Engineer: A histidine on a target helix sits amid the binder's aromatic side chains. The target is a bacterial carboxymuconolactone decarboxylase: MARVPYLDQSDLPPEHQDILSRPIALNRAMANSPNAARAMTGLATYIRHKSKLDPRLRELAILQVGYLAKSPYEYSHHVKLGREFGVSDDDIRAIGEETAGRPTKLDPLAKTVLRAAREMTNDLAMSDETFATLEKALGRENVIDLTLAIAFYNAVVRLLGTLQIDVEPEYQTYLEQHPLPR

The starting minibinder has 92 residues: RSVDDLGRELSPIIDAYYKHMNDPEKWPEGREAFESILADLQEAKAEREAEFAAGTAPDMAELAQEIRSLSIFIRYTQPFLREIAEKEAAHQ

Predicted structure:
Amino acid sequence: MARVPYLDQSDLPPEHQDILSRPIALNRAMANSPNAARAMTGLATYIRHKSKLDPRLRELAILQVGYLAKSPYEYSHHVKLGREFGVSDDDIRAIGEETAGRPTKLDPLAKTVLRAAREMTNDLAMSDETFATLEKALGRENVIDLTLAIAFYNAVVRLLGTLQIDVEPEYQTYLEQHPLPR
Amino acid sequence: RSVDDLGRELSPIIDAYYKHMNDPEKWPEGREAFESILADLQEAKAEREAEFAAGTAPDMAELAQEIRSLSIFIRYTQPFLREIAEKEAAHQ
Repeated sequence: MARVPYLDQSDLPPEHQDILSRPIALNRAMANSPNAARAMTGLATYIRHKSKLDPRLRELAILQVGYLAKSPYEYSHHVKLGREFGVSDDDIRAIGEETAGRPTKLDPLAKTVLRAAREMTNDLAMSDETFATLEKALGRENVIDLTLAIAFYNAVVRLLGTLQIDVEPEYQTYLEQHPLPR
Repeated sequence: RSVDDLGRELSPIIDAYYKHMNDPEKWPEGREAFESILADLQEAKAEREAEFAAGTAPDMAELAQEIRSLSIFIRYTQPFLREIAEKEAAHQ
């Protein structure tokens, strides 16, 4: 049960109503601070729609963060979105195996992206080797965008947890298909 | 047109879509803007694909990266066009 009200567009002055054009629960909760919600949505829109980073790699990184955080909200939303951008069901199942250090059939670049997300989440920074590998494979701009995406979605899972934001009913099916570990 | 110029042009079109998402009078303008940038992206990609096939670029790796970036931008535009069409159909 969320710690703040879920707002609707009618709760906002007209100049802020566009913040809730996509009324997911996170956005409805963040709209209690409209300027913060606008700033956060701007960064989310860059990461999701404007970056040159391969969106499959982006979504794998975000899923790895959600998996580590045991965040049903972030995980369910990005199972859905990841499928739109080439994240297969086999890719998603491999996240748990990669986290456990077991062999998977993931391509090497995807494995390195998942490792970067684990290192930044658990160790607060990529290792020298992981960063160098990714910069070589992706180029400087895209390794920055990957780093930004991982850092931002670590902030998102903390917002979700702190505000106790509920998973919307329509996203429950993605948790049934790909459950988080207990 | 450079990949960066096209990305800079796409950005405000996306921002306007979210700003005017609930304003049906603005939907045709948004649709036209996405259609126009999609055509430009497809043209820019086709030009680079022809250059790549010819093997004439001084930096073939950079050219390949540009083709990938344009492909990604094209993939960003298509869901917006689909969503506008669905909203227009439902609004009637």

Analyst: Every structure and binding effect we discuss is computed, not measured. Each round alters the best design so far, the template.

Engineer: First comes serine in place of Ile72, which rests against target Pro55 from the binder's third helix. Is it true that variant and template bind about equally?

Analyst: No, predicted binding is worse. No reliable pose emerges, but this template may depend on that nonpolar contact.

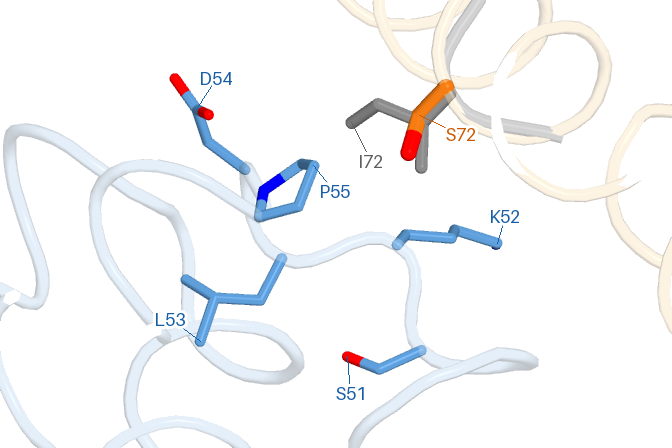
Serine (orange) in place of Ile72 (gray), overlaid on the template's pose, with target Ser51 through Pro55 in blue. In every panel, a dashed line is a polar contact in that particular model; the description keeps to bonds found in a majority of the models.

Engineer: Is lysine in place of Ile72, beside the same proline, worse for binding?

Analyst: Yes, it is predicted to be worse, again with an uncertain pose. A long, charged chain is probably a poor partner for the proline ring.

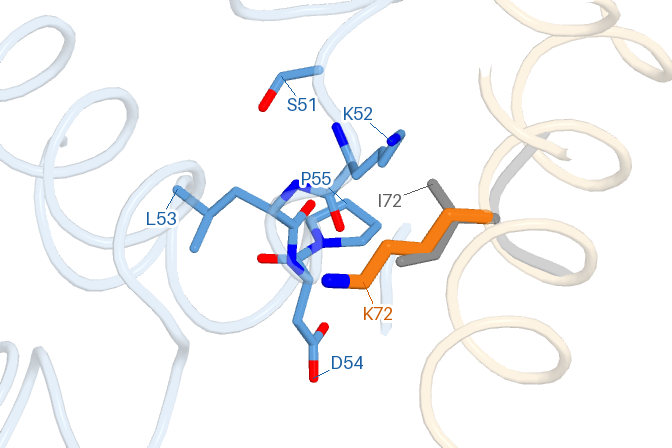
Lysine in place of Ile72, overlaid on the template's pose near target Pro55.

Engineer: Binder Phe73 lies against target Lys52. Does glutamate in place of Phe73 improve complementarity?

Analyst: No, modelled binding worsens, and the pose is unresolved. Opposite charges look attractive, but the ring's contact with the lysine's hydrocarbon stem may be worth more.

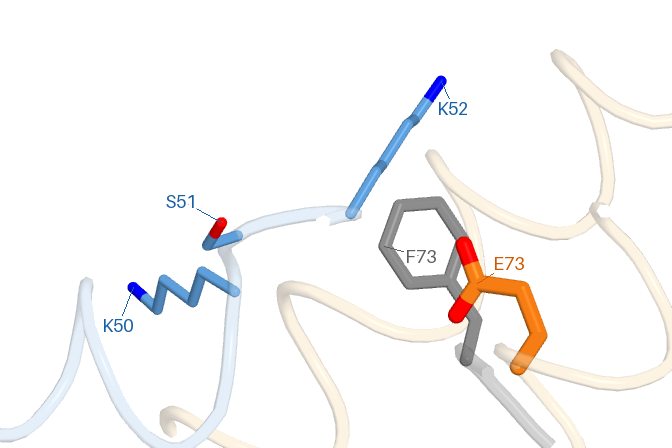
Glutamate in place of Phe73, with target Lys50, Ser51 and Lys52.

Engineer: Leu10, on the binder's first helix, has no lasting target contact. True or false: glutamine in place of Leu10 weakens binding.

Analyst: True, as predicted, and no dependable pose results. Contacts don't explain it; perhaps leucine supports the binder's own fold.

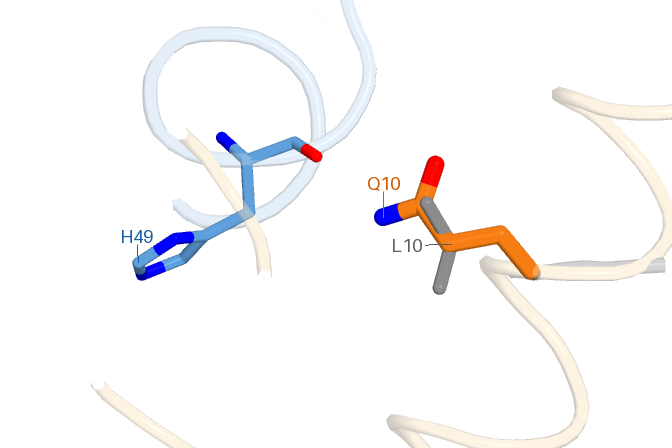
Glutamine in place of Leu10, overlaid on the template's pose near target His49.

Engineer: Pro79, in the binder's third helix, only grazes target Glu84. Does phenylalanine in place of Pro79 push affinity up or down?

Analyst: Predicted affinity goes far up, and this becomes the template. The ring nestles against target His49, Glu84 and Phe85, while binder Asn22 and Tyr76 switch hydrogen-bond partners. It likely fills space that proline leaves empty, and removing proline may also steady the helix.

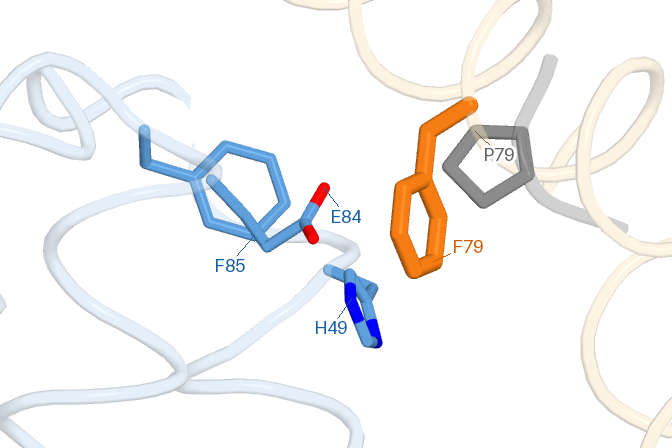
Phenylalanine in place of Pro79, with target His49, Glu84 and Phe85.

Engineer: Binder Ser69 leans on target Lys52. How does glycine in place of Ser69 alter recognition?

Analyst: Computed recognition is essentially unchanged, so the template stays. Glycine just brushes the lysine, and binder Arg75 stops packing against target Phe85, apparently at little cost.

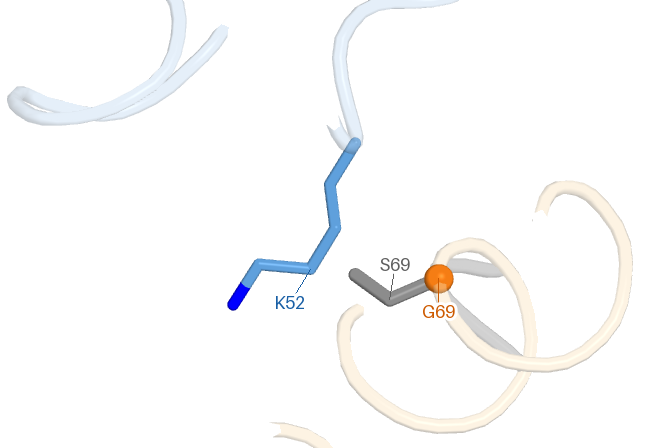
Glycine in place of Ser69, with target Lys52.

Engineer: On the first helix, binder Tyr18 touches target Thr45 and hydrogen-bonds to His49 and, through its own backbone, Ser21. My claim is that glutamate in place of Tyr18 binds about equally.

Analyst: False; it is predicted to bind better and is carried forward. Glutamate keeps the backbone bond, hydrogen-bonds to target Thr45 and forms a salt bridge with target Arg22, as binder Glu83 now does too. Pairing with that positive charge plausibly explains the gain.

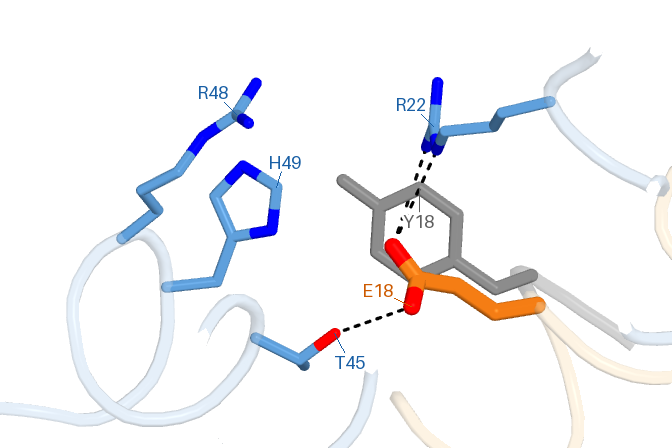
Glutamate in place of Tyr18, with target Arg22, Thr45, Arg48 and His49.

Engineer: Binder Arg68, on the third helix, has no regular partner on the target. Is asparagine in place of Arg68 worse?

Analyst: No, the predictions are comparable, and arginine stays. Asparagine finds no partner either, which is presumably why.

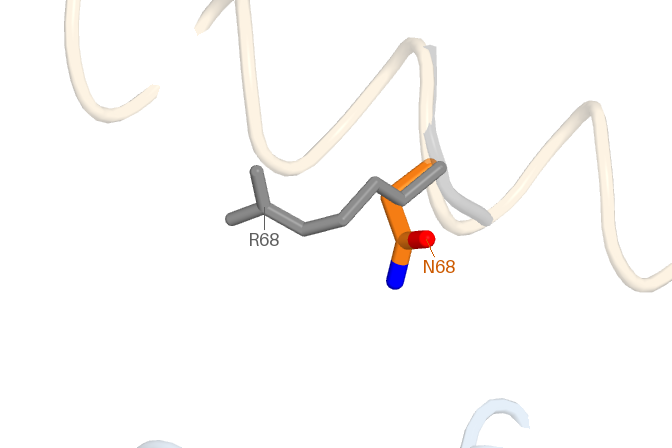
Asparagine in place of Arg68, with no target residue close enough to draw.

Engineer: Binder Arg75 sits against target Phe85. Does valine in place of Arg75 improve the fit?

Analyst: No, expected binding is about the same, so the template holds. Valine also meets that ring, suggesting that a short hydrocarbon surface suffices.

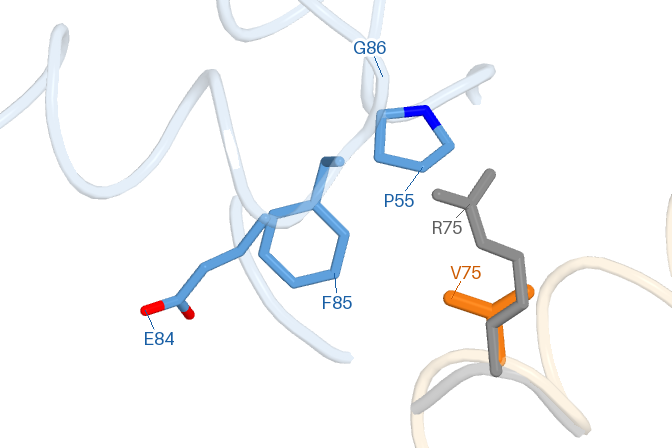
Valine in place of Arg75, with target Pro55, Glu84 and Phe85.

Engineer: Binder Ile72 still contacts target Pro55. True or false: serine in place of Ile72 makes the current template a weaker binder.

Analyst: False, it becomes a stronger predicted binder and the new template. Serine touches target Lys52 and hydrogen-bonds to the backbone there and at Leu53. Binder Tyr76 gains contacts with target Lys50 and Ser51 but loses a hydrogen bond to Arg58. The same substitution hurts in round one, so Phe79 and Glu18 may now seat the binder where a small hydroxyl can reach the target backbone. Their shares in that reversal can't be separated.

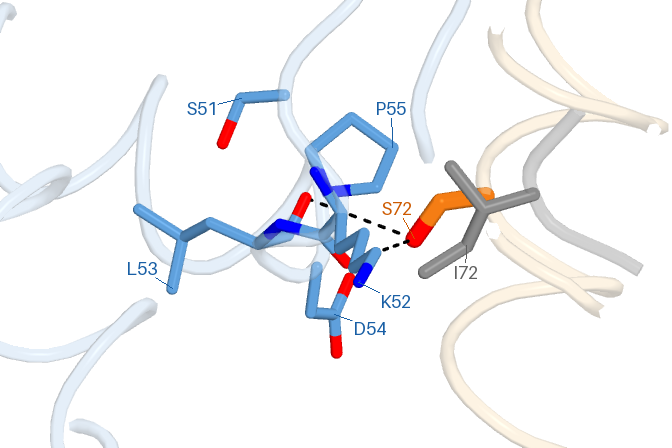
Serine in place of Ile72, with target Lys52, Leu53 and Pro55.

Engineer: Further along that helix, binder Arg82 forms a salt bridge with target Glu84. Which way does lysine in place of Arg82 move affinity?

Analyst: Neither way, by prediction, and arginine remains. Lysine preserves the bridge, so either positive side chain seems to serve.

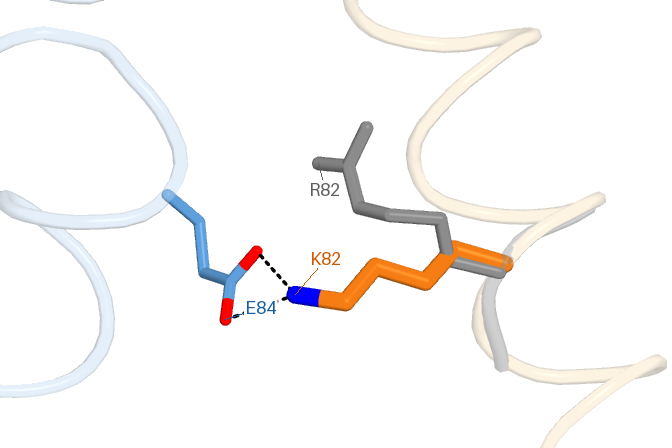
Lysine in place of Arg82, with target Glu84.

Engineer: Binder Phe80 presses against target His49. What does valine in place of Phe80 do to recognition?

Analyst: Modelled recognition worsens. Valine seems too short to stay in touch with the histidine. Binder Tyr76 also loses packing against target Arg48 and Lys50, though it gains a hydrogen bond to His49, and binder Glu18 lets go of target Thr45.

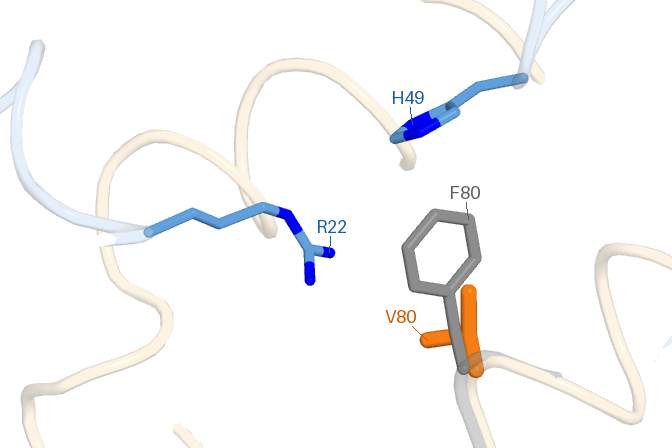
Valine in place of Phe80, with target Arg22 and His49.

Engineer: Take glutamate in place of Arg82, the partner of target Glu84. Variant and template bind about equally: true or false?

Analyst: False; predicted binding is far worse. The salt bridge disappears with no stable contact to replace it, and the two acids probably repel.

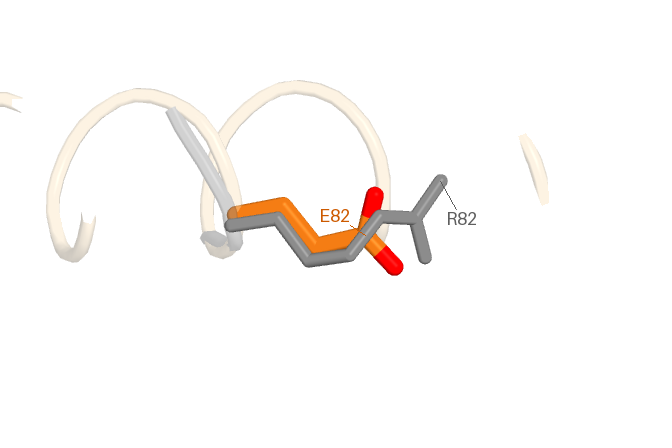
Glutamate in place of Arg82, with the template overlaid on the variant's pose and no target residue close enough to draw.

Engineer: On the first helix, binder Asp15 makes a salt bridge with target Lys50. Is asparagine in place of Asp15 worse at binding?

Analyst: Yes, much worse in the prediction, with no trustworthy pose. Asparagine is similar in size but neutral, which points to the charge as what matters.

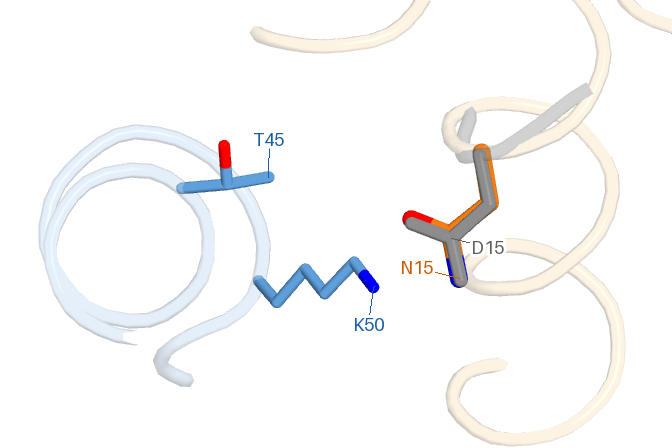
Asparagine in place of Asp15, overlaid on the template's pose near target Thr45 and Lys50.

Engineer: Met21, in a binder loop, lies across target Ser21 and Arg22. Does glutamate in place of Met21 improve complementarity?

Analyst: No, computed binding worsens. Glutamate hardly reaches either residue, and binder Glu18 loses its bonds to both, although binder Lys19 gains a backbone hydrogen bond to target Ser21. Methionine's packing may hold this region together, whereas another acid may repel Glu18.

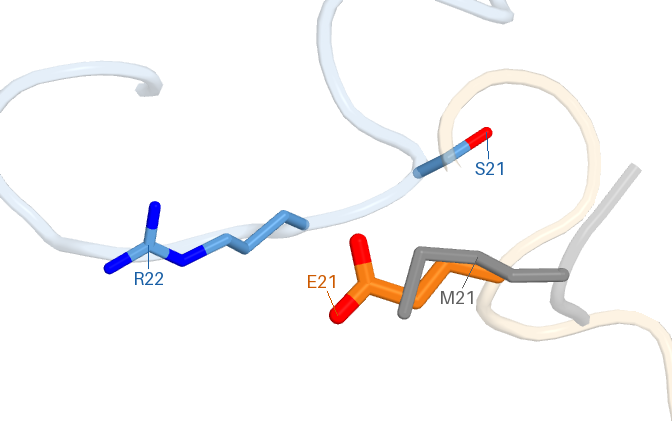
Glutamate in place of Met21, with target Ser21 and Arg22.

Engineer: Which design ranks highest overall?

Analyst: The one carrying Glu18, Ser72 and Phe79. Its interface is confidently modelled, and it is predicted to bind far better than the start: RSVDDLGRELSPIIDAYEKHMNDPEKWPEGREAFESILADLQEAKAEREAEFAAGTAPDMAELAQEIRSLSSFIRYTQFFLREIAEKEAAHQ

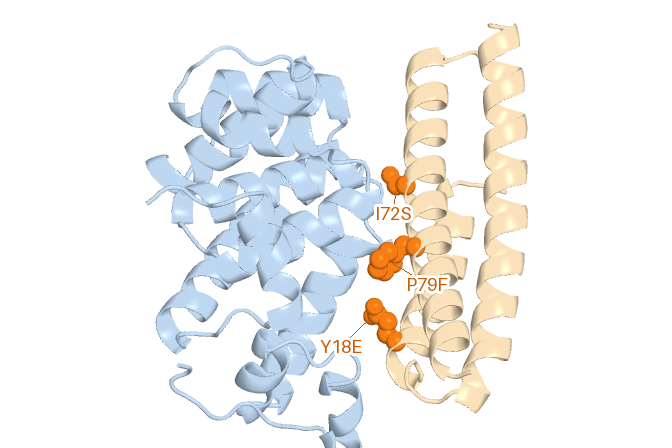
The whole final complex, target pale blue and binder pale orange, with side chains that differ from the start as orange spheres.

Engineer: What does this target want from a binder?

Analyst: The predictions favor aromatic rings around target His49 and Phe85, supplied by binder Tyr76, Phe79 and Phe80, with binder Phe73 against target Lys52. They also favor matched charges: acids at binder positions 15 and 18 for target Lys50 and Arg22, and arginine or lysine at 82 for target Glu84. Serine at 72 suits the target's loop backbone, though it helps only in the template carrying Glu18 and Phe79. Binder positions 68, 69 and 75 tolerate the substitutions tried. The predictions argue against neutralizing Asp15, shrinking Phe80, or giving the binder glutamine at 10, lysine at 72, or glutamate at 21, 73 or 82. A nearby positive charge on the target is not reason enough to trade packing for an acid.